The target is a DUF892 family protein from Pseudomonadota.

Target sequence: MEMTMQLSRTVKGQEEIFNLGHTLRPKYRQLLFCIGNGISFGELCSKHPKCVEIESMVNELLQTGFIQSLRNMTSAEPDTSAASAPATAAIAAPAQVAGSLDDAQAYAMEFIATLVGTKSPAYKQMSAVQDIAGFKALLPMCRKVIAAVASPHQAAEMETGALQRLGA

Starting nanobody sequence, numbered sequentially: QVQLQESGGGLVQPGGSLRLSCAASGTPFFGFMVGWYRQAPGKERELVASIRRRGRAYYAESVEGRFTISRDNVKNTLYLQMNSLKPEDTAMYYCRDYVDDSWGQGTQVTVSS

Predicted structure:
């Protein structure tokens, strides 16, 4: 498997993590979370101690439809399919119906649980949020913690996705 | 740290109904996400339903339309209303608080004629 191959969750993969589908074993579910909305296979391997095991698990997630590869779309998939398919735009369907505090809070909590831990003060405080004002006030601290413990990229992904769910 | 206690299980005929309850203590707040899992003999534990603090619920395909999850945030209690029960619903049912990653001891549901 090429180290530059881009991987992302499908709709099925998003449902498994954020809508509590829970059909995958914990190790696979954790890997599905780490893949997120885009990661190279090489970057994924660098975060895991056993790259051979990761390749096997990635192949299984691809085969069962929880993730997708973008290698075939690297440059050969220009928007010329725009005439036939604004499908790419349809994939980015707005979550306006789900733009609620619950969805934003669940999204942020999943990031904190996976990247920082469920025993962390950030997780406990986010879980106790009661309203939008409290959520917005706490979000910067959660971003800082994720950036320090995991990465700035994952902190940005958490903040962007949470705010999108809140206001979309 | 959080203590979860399930109740309401029992023996029921096919087509019957049961209501499971799960009471939380040892913390002032039931978690943001709570849910019911079940484990039949020889099978892995599987999700039945889950519910967020404000009532958004998710159901396993096998129980959708027959089961209803609900929660009372004042009483710190989680419920599962099970209707149109089938023999394949026979399992030990567990309550889970996702925030504390806590499980109850379970309550047995047996559906047999």
């Amino acid at each position: 498997m090429e180290m530059t191959m881009q991987l992302s969750r499908t709709v099925k993969g998003q449902e498994e993590i954020f809508n509590l589908g829970h059909t995958l074993r914990p190790k696979y579910r954790q890997l599905l979370f780490c893949i997120g909305n885009g990661i190279s296979f090489g970057e994924l391997c660098s975060k895991h101690p056993k790259c051979v095991e990761i390749e096997s698990m990635v192949n299984e997630l691809l085969q069962t439809g929880f993730i997708q590869s973008l290698r075939n779309m690297t440059s050969a998939e220009p928007d010329t399919s725009a005439a036939s398919a604004p499908a790419t735009a349809a994939i980015a369907a707005p979550a306006q119906v789900a733009g609620s505090l619950d969805d934003a809070q669940a999204y942020a909590m999943e990031f904190i649980a996976t990247l920082v831990g469920t025993k962390s003060p950030a997780y406990k405080q986010m879980s106790a949020v009661q309203d939008i004002a409290g959520f917005k006030a706490l979000l910067p601290m959660c971003r800082k913690v994720i950036a320090a413990v995991a990465s700035p990229h994952q902190a940005a992904e958490m903040e962007t996705g949470a705010l999108q769910r809140l206001g979309a | 740290q959080v203590q979860l206690q399930e109740s309401g299980g029992g023996l029921v005929q096919p087509g019957g109904s049961l209501r499971l309850s799960c009471a939380a203590s040892g913390t002032p707040f039931f978690g943001f996400m709570v849910g019911w899992y079940r484990q039949a003999p020889g099978k892995e534990r599987e999700l039945v339903a889950s519910i967020r603090r404000r009532g958004r619920a998710y159901y396993a395909e096998s129980v959708e339309g027959r089961f209803t999850i609900s929660r009372d945030n004042v009483k710190n209690t989680l419920y599962l209303q099970m209707n149109s029960l089938k023999p394949e619903d026979t399992a030990m049912y567990y309550c889970r608080d996702y925030v504390d990653d806590s499980w109850g001891q379970g309550t047995q549901v047996t559906v047999s004629s």

All structures and outcomes are computed predictions, with no experiment behind them.

The first mutant, S50M/Y58N, edits the binder's CDR2, where S50 grazes target L20 and Y58 rests against it. With these edits, the complex is predicted to form far less readily, and the starting sequence remains the working design. No reliable pose emerges; lost aromatic cover for the leucine or crowding by methionine could be responsible.

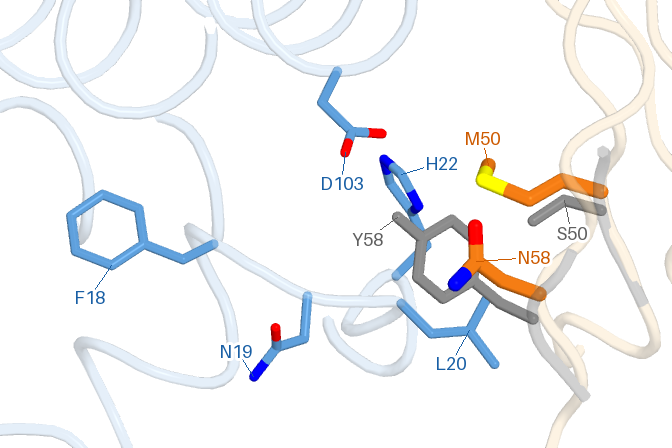
S50M/Y58N near target L20 and H22, with old side chains gray, new ones orange and target residues blue. Here and below, any dashes link polar atoms that lie close in one sampled model; a bond that most other predictions lack is treated as absent in the text.

F32I/Y58F edits Y58 along with CDR1 residue F32, which lies against target helix residues D102, Q105, A106 and M109. Here the pair lowers predicted binding. The new contacts are uncertain, but branched isoleucine may fit the helix less well than a flat ring.

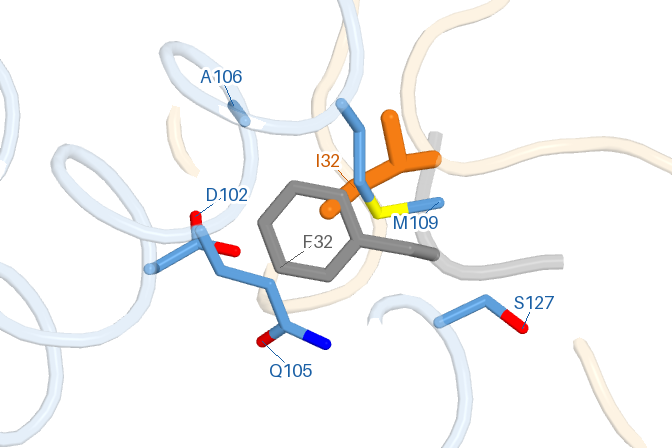
F32I beside target Q105, A106 and M109.

F32Y/R56I adds a hydroxyl to that ring and replaces a CDR2 arginine salt-bridged to target D103. This mutant is expected to be much less able to bind. It cannot be placed reliably, and either a crowded hydroxyl or the missing charge could explain the loss.

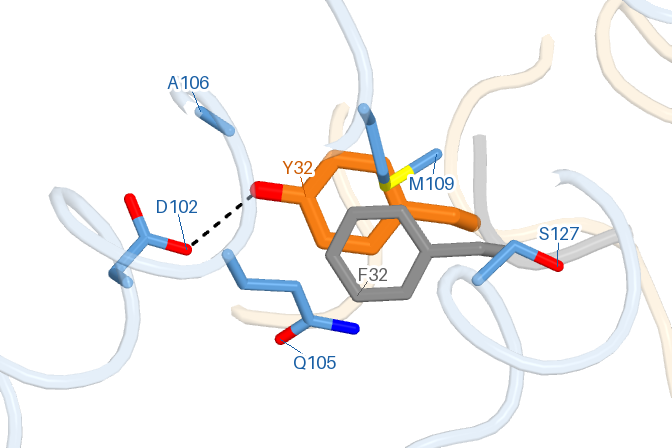
F32Y beside target D102, A106 and M109.

F32V/D100N shrinks the helix-facing residue and neutralizes CDR3 residue D100, which pairs with target K124. The sequence is modelled to bind far more loosely. Its placement is unresolved, though valine probably covers too little of the helix, and the lost salt bridge may contribute.

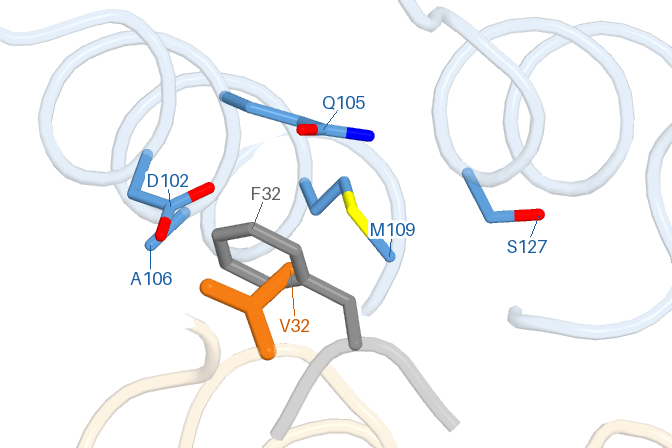
F32V near target Q105, M109 and S127.

R54L/R56N replaces CDR2 arginines that form salt bridges with target D102 and D103, respectively. Binder R54 also touches target L101 and hydrogen-bonds to the Q130 backbone. If the binder takes these edits, the complex is predicted to form much less readily. No dependable pose results, plausibly because the acidic patch loses positive partners.

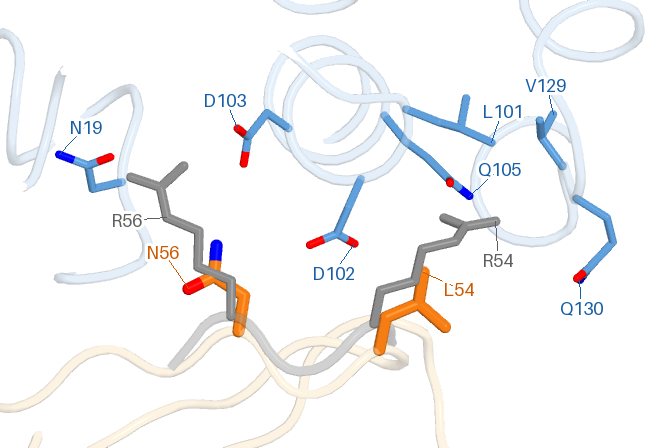
R54L/R56N near target L101, D102, D103 and Q130.

F32S/S50L puts a small polar residue against the target helix and enlarges the serine next to target L20. Here the edits sharply lower computed binding. Without a trustworthy structure, lost helix packing and crowding near the target leucine both remain possible causes.

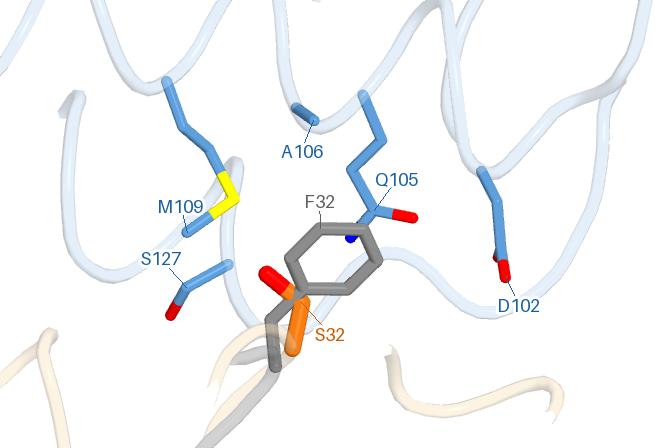
F32S laid onto the earlier design's pose, near target A106 and M109.

R52H/Y98S alters CDR2 and CDR3. Binder R52 pairs with target D103, touches D102 and hydrogen-bonds to the F18 backbone, while binder Y98 skims target L20, H22 and Y123. The mutant is expected to be far less able to bind. Its contacts are unknown, but shorter, mostly neutral histidine is unlikely to reproduce the arginine's interactions.

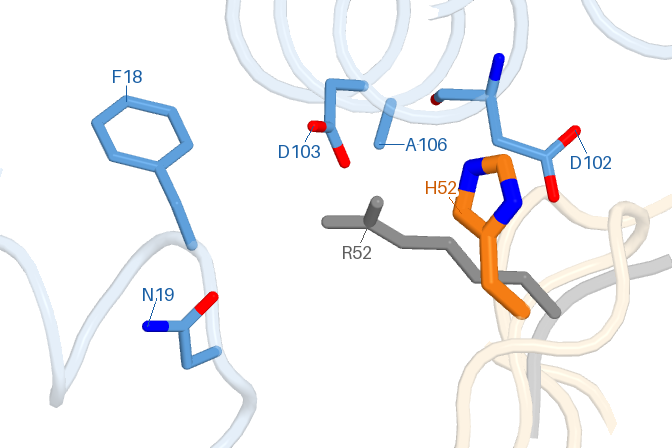
R52H laid onto the earlier design's pose, near target F18, D102 and D103.

R56M/R96N removes a salt bridge to target D103 and a CDR3 arginine that only brushes target H22. This sequence is predicted to bind more loosely. No clear pose is available, although methionine's inability to pair with aspartate offers a likely reason.

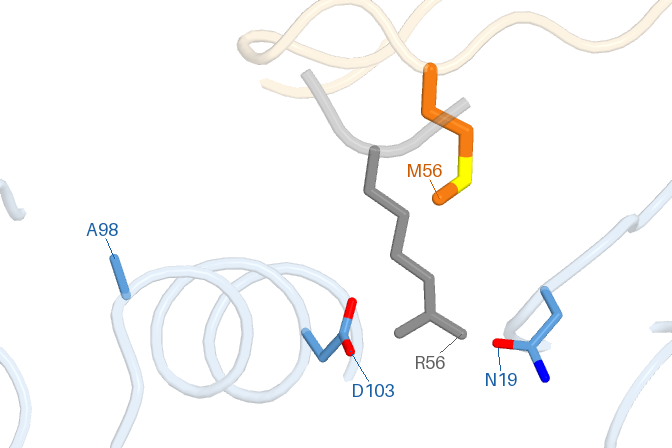
R56M beside target N19 and D103.

R53N/R54K changes CDR2 residue R53, which hydrogen-bonds to the backbone of target S127 and V129, and its neighbor, which pairs with target D102. With these edits, the complex is expected to form less readily. The geometry is uncertain, but lysine keeps the charge at position 54, so reach, hydrogen bonding or the charge at 53 may matter.

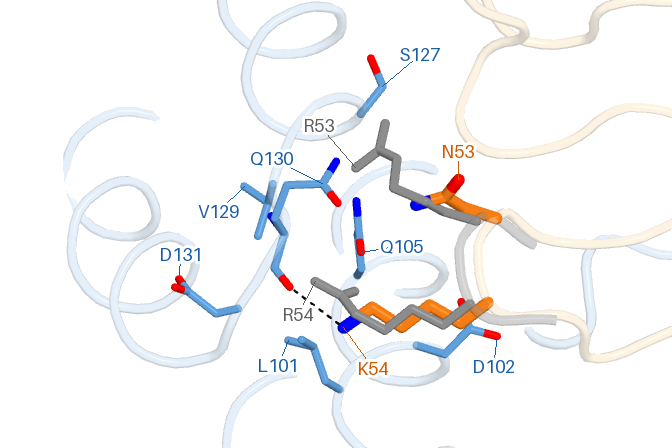
R53N/R54K near target D102, S127, V129 and Q130.

Y58W/V99H enlarges the ring on target L20 and replaces a CDR3 valine lying against target Y123 and S127. Here the pair raises predicted binding, and the mutant becomes the working design. Binder W58 keeps the leucine contact and adds a hydrogen bond to its backbone. Binder H99 nestles among target E110, A113, T118 and Y123, hydrogen-bonding to E110 and Y123. Further hydrogen bonds link binder F32, R54 and Y98 to target S127, V129 and H22, respectively. Both new rings combine packing with polar bonding, so either could drive the gain.

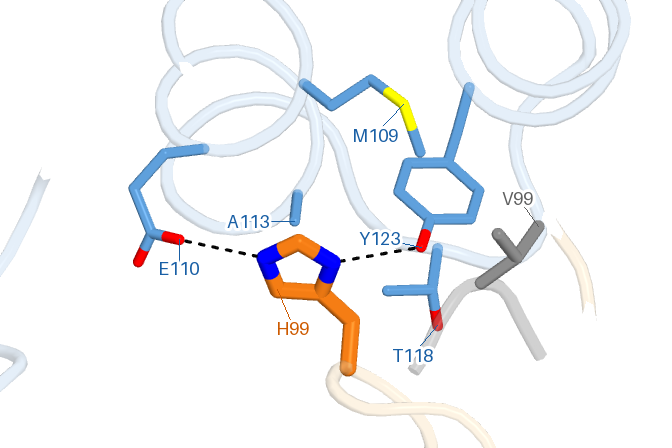
V99H near target E110, A113 and Y123, with the old binder laid onto the new pose.

R52W/R56K replaces arginines paired with target D103, the first of which now also pairs with target D102. The edits are predicted to leave the binder much less able to bind. No convincing pose emerges; bulky, neutral tryptophan probably suits this acidic site poorly, and lysine may not compensate.

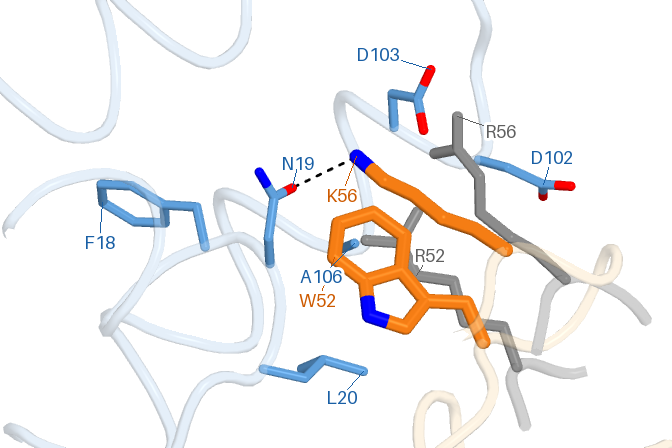
R52W/R56K near target F18, D102 and D103.

F30L/M33E changes CDR1, where F30 has no lasting target contact and M33 leans on target L20. The sequence is modelled to bind more tightly, and both edits are carried forward. The pose shifts, and binder E33 hydrogen-bonds to target H22, while binder L30 still has no steady partner. The new bond may help, but its effect cannot be separated from the shift or from F30L.

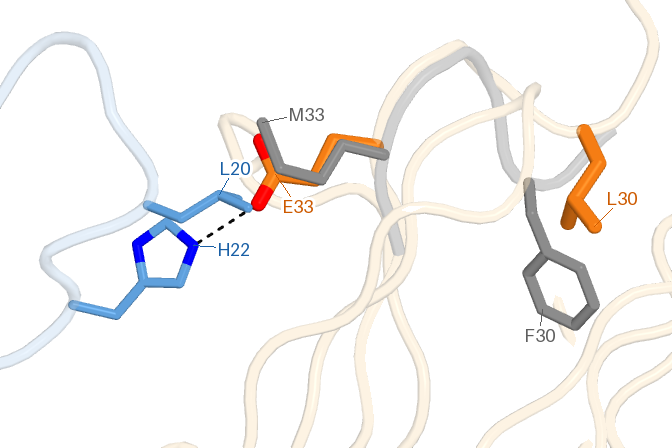
F30L/M33E with target L20 and H22.

F32Y/D97M edits F32, which now both covers the helix and bonds through its backbone to target S127, and CDR3 residue D97, which hydrogen-bonds to target Y123. If the binder takes this pair, the complex is predicted to form far less readily. Contacts cannot be assigned, but methionine cannot replace aspartate's hydrogen bond, and the added hydroxyl may not fit.

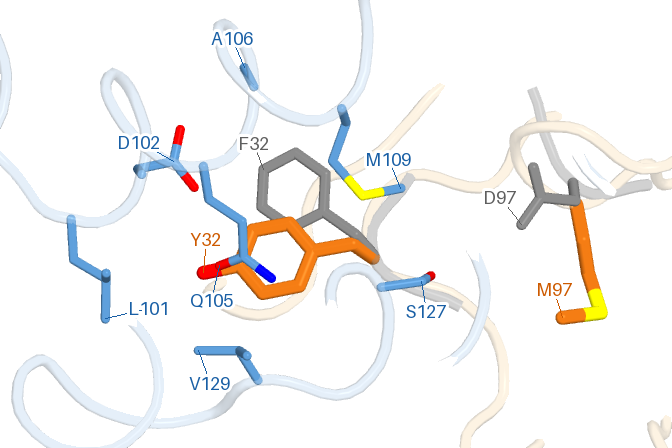
F32Y/D97M laid onto the earlier design's pose, near target Q105, M109 and S127.

F32Y/R52Y combines the same ring edit with replacement of the arginine that contacts target F18, L20, D102 and D103. Here computed binding falls steeply, leaving no reliable pose. The lost salt bridge is a plausible cause. Every mutant containing F32Y fares much worse, but each also removes a polar contact elsewhere, so the tyrosine's own cost is unknown.

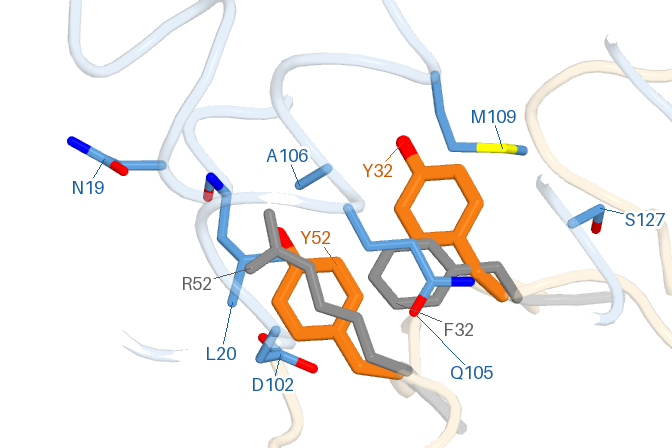
F32Y/R52Y laid onto the earlier design's pose, near target L20, D102 and M109.

A57F/Y98K changes a CDR2 alanine at the fringe of target L20 and a CDR3 tyrosine that now packs and hydrogen-bonds with target H22 and R29. The mutant is expected to be better able to bind and becomes the working design. In a shifted pose, binder K98 forms a salt bridge with target E110, bonds to the I17 backbone and lies against H22. Binder R56 gains contact with target D102, while binder F57 remains marginal. The lysine's charge pairing is the likelier source of the gain, though it is not tested alone.

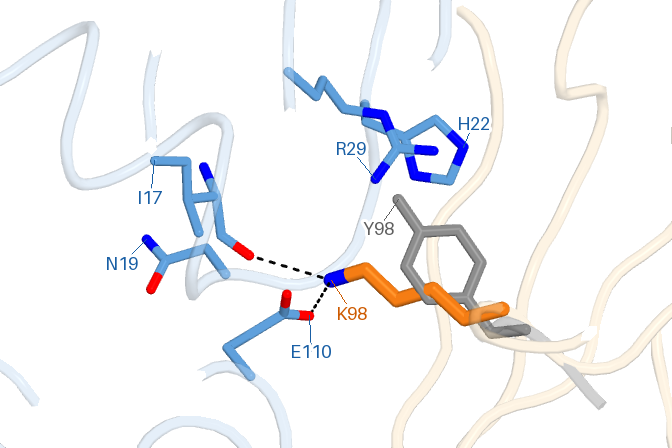
Y98K among target I17, H22, R29 and E110.

E33D/W58F shrinks binder E33, now resting on target L20, and binder W58, which covers target L20 and G21. The sequence is predicted to bind far more loosely, so neither edit is kept. Its placement is unresolved; despite their similar chemistry, the smaller side chains may fail to cover this target loop.

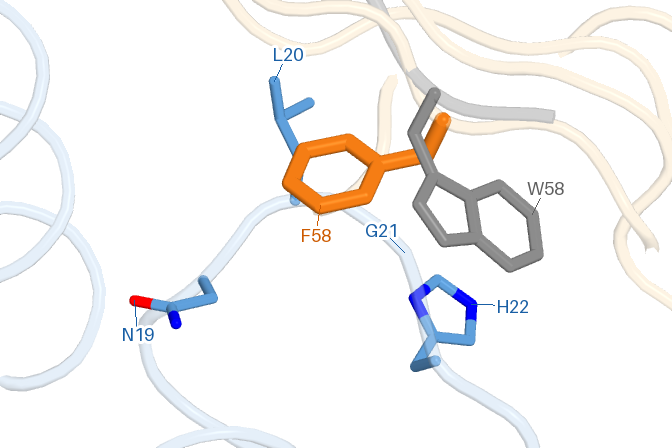
W58F laid onto the earlier design's pose, near target L20 and G21.

The best design carries F30L/M33E/A57F/Y58W/Y98K/V99H. It is predicted to bind far better than the start, with moderate confidence in the modelled interface.

Final sequence: QVQLQESGGGLVQPGGSLRLSCAASGTPFLGFEVGWYRQAPGKERELVASIRRRGRFWYAESVEGRFTISRDNVKNTLYLQMNSLKPEDTAMYYCRDKHDDSWGQGTQVTVSS

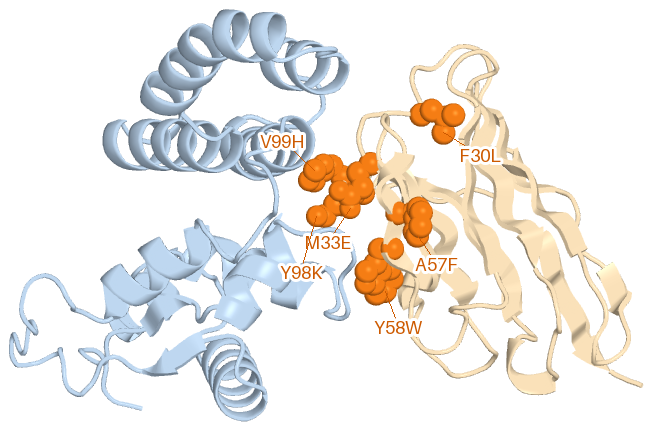
The final complex, with the target pale blue, the binder pale orange and side chains that differ from the start as orange spheres.

The predictions favor a binder that meets target D102 and D103 with arginines at 52, 54 and 56, while R53 reaches the target S127 backbone. They favor phenylalanine at 32 against the helix around target A106 and M109, and tryptophan at 58 with glutamate at 33 over the target L20 loop. In CDR3, they favor lysine at 98 and histidine at 99 facing target E110, with that histidine and aspartate 97 hydrogen-bonding to target Y123. The framework contributes too, with Y37 and L47 against target H22 and E44 paired with target R25.

Because every edit comes in a pair, these preferences are inferences, and positions 30 and 57 show little direct role. The predictions disfavor replacing the CDR2 arginines, substituting binder F32, or shortening the side chains that cover target L20.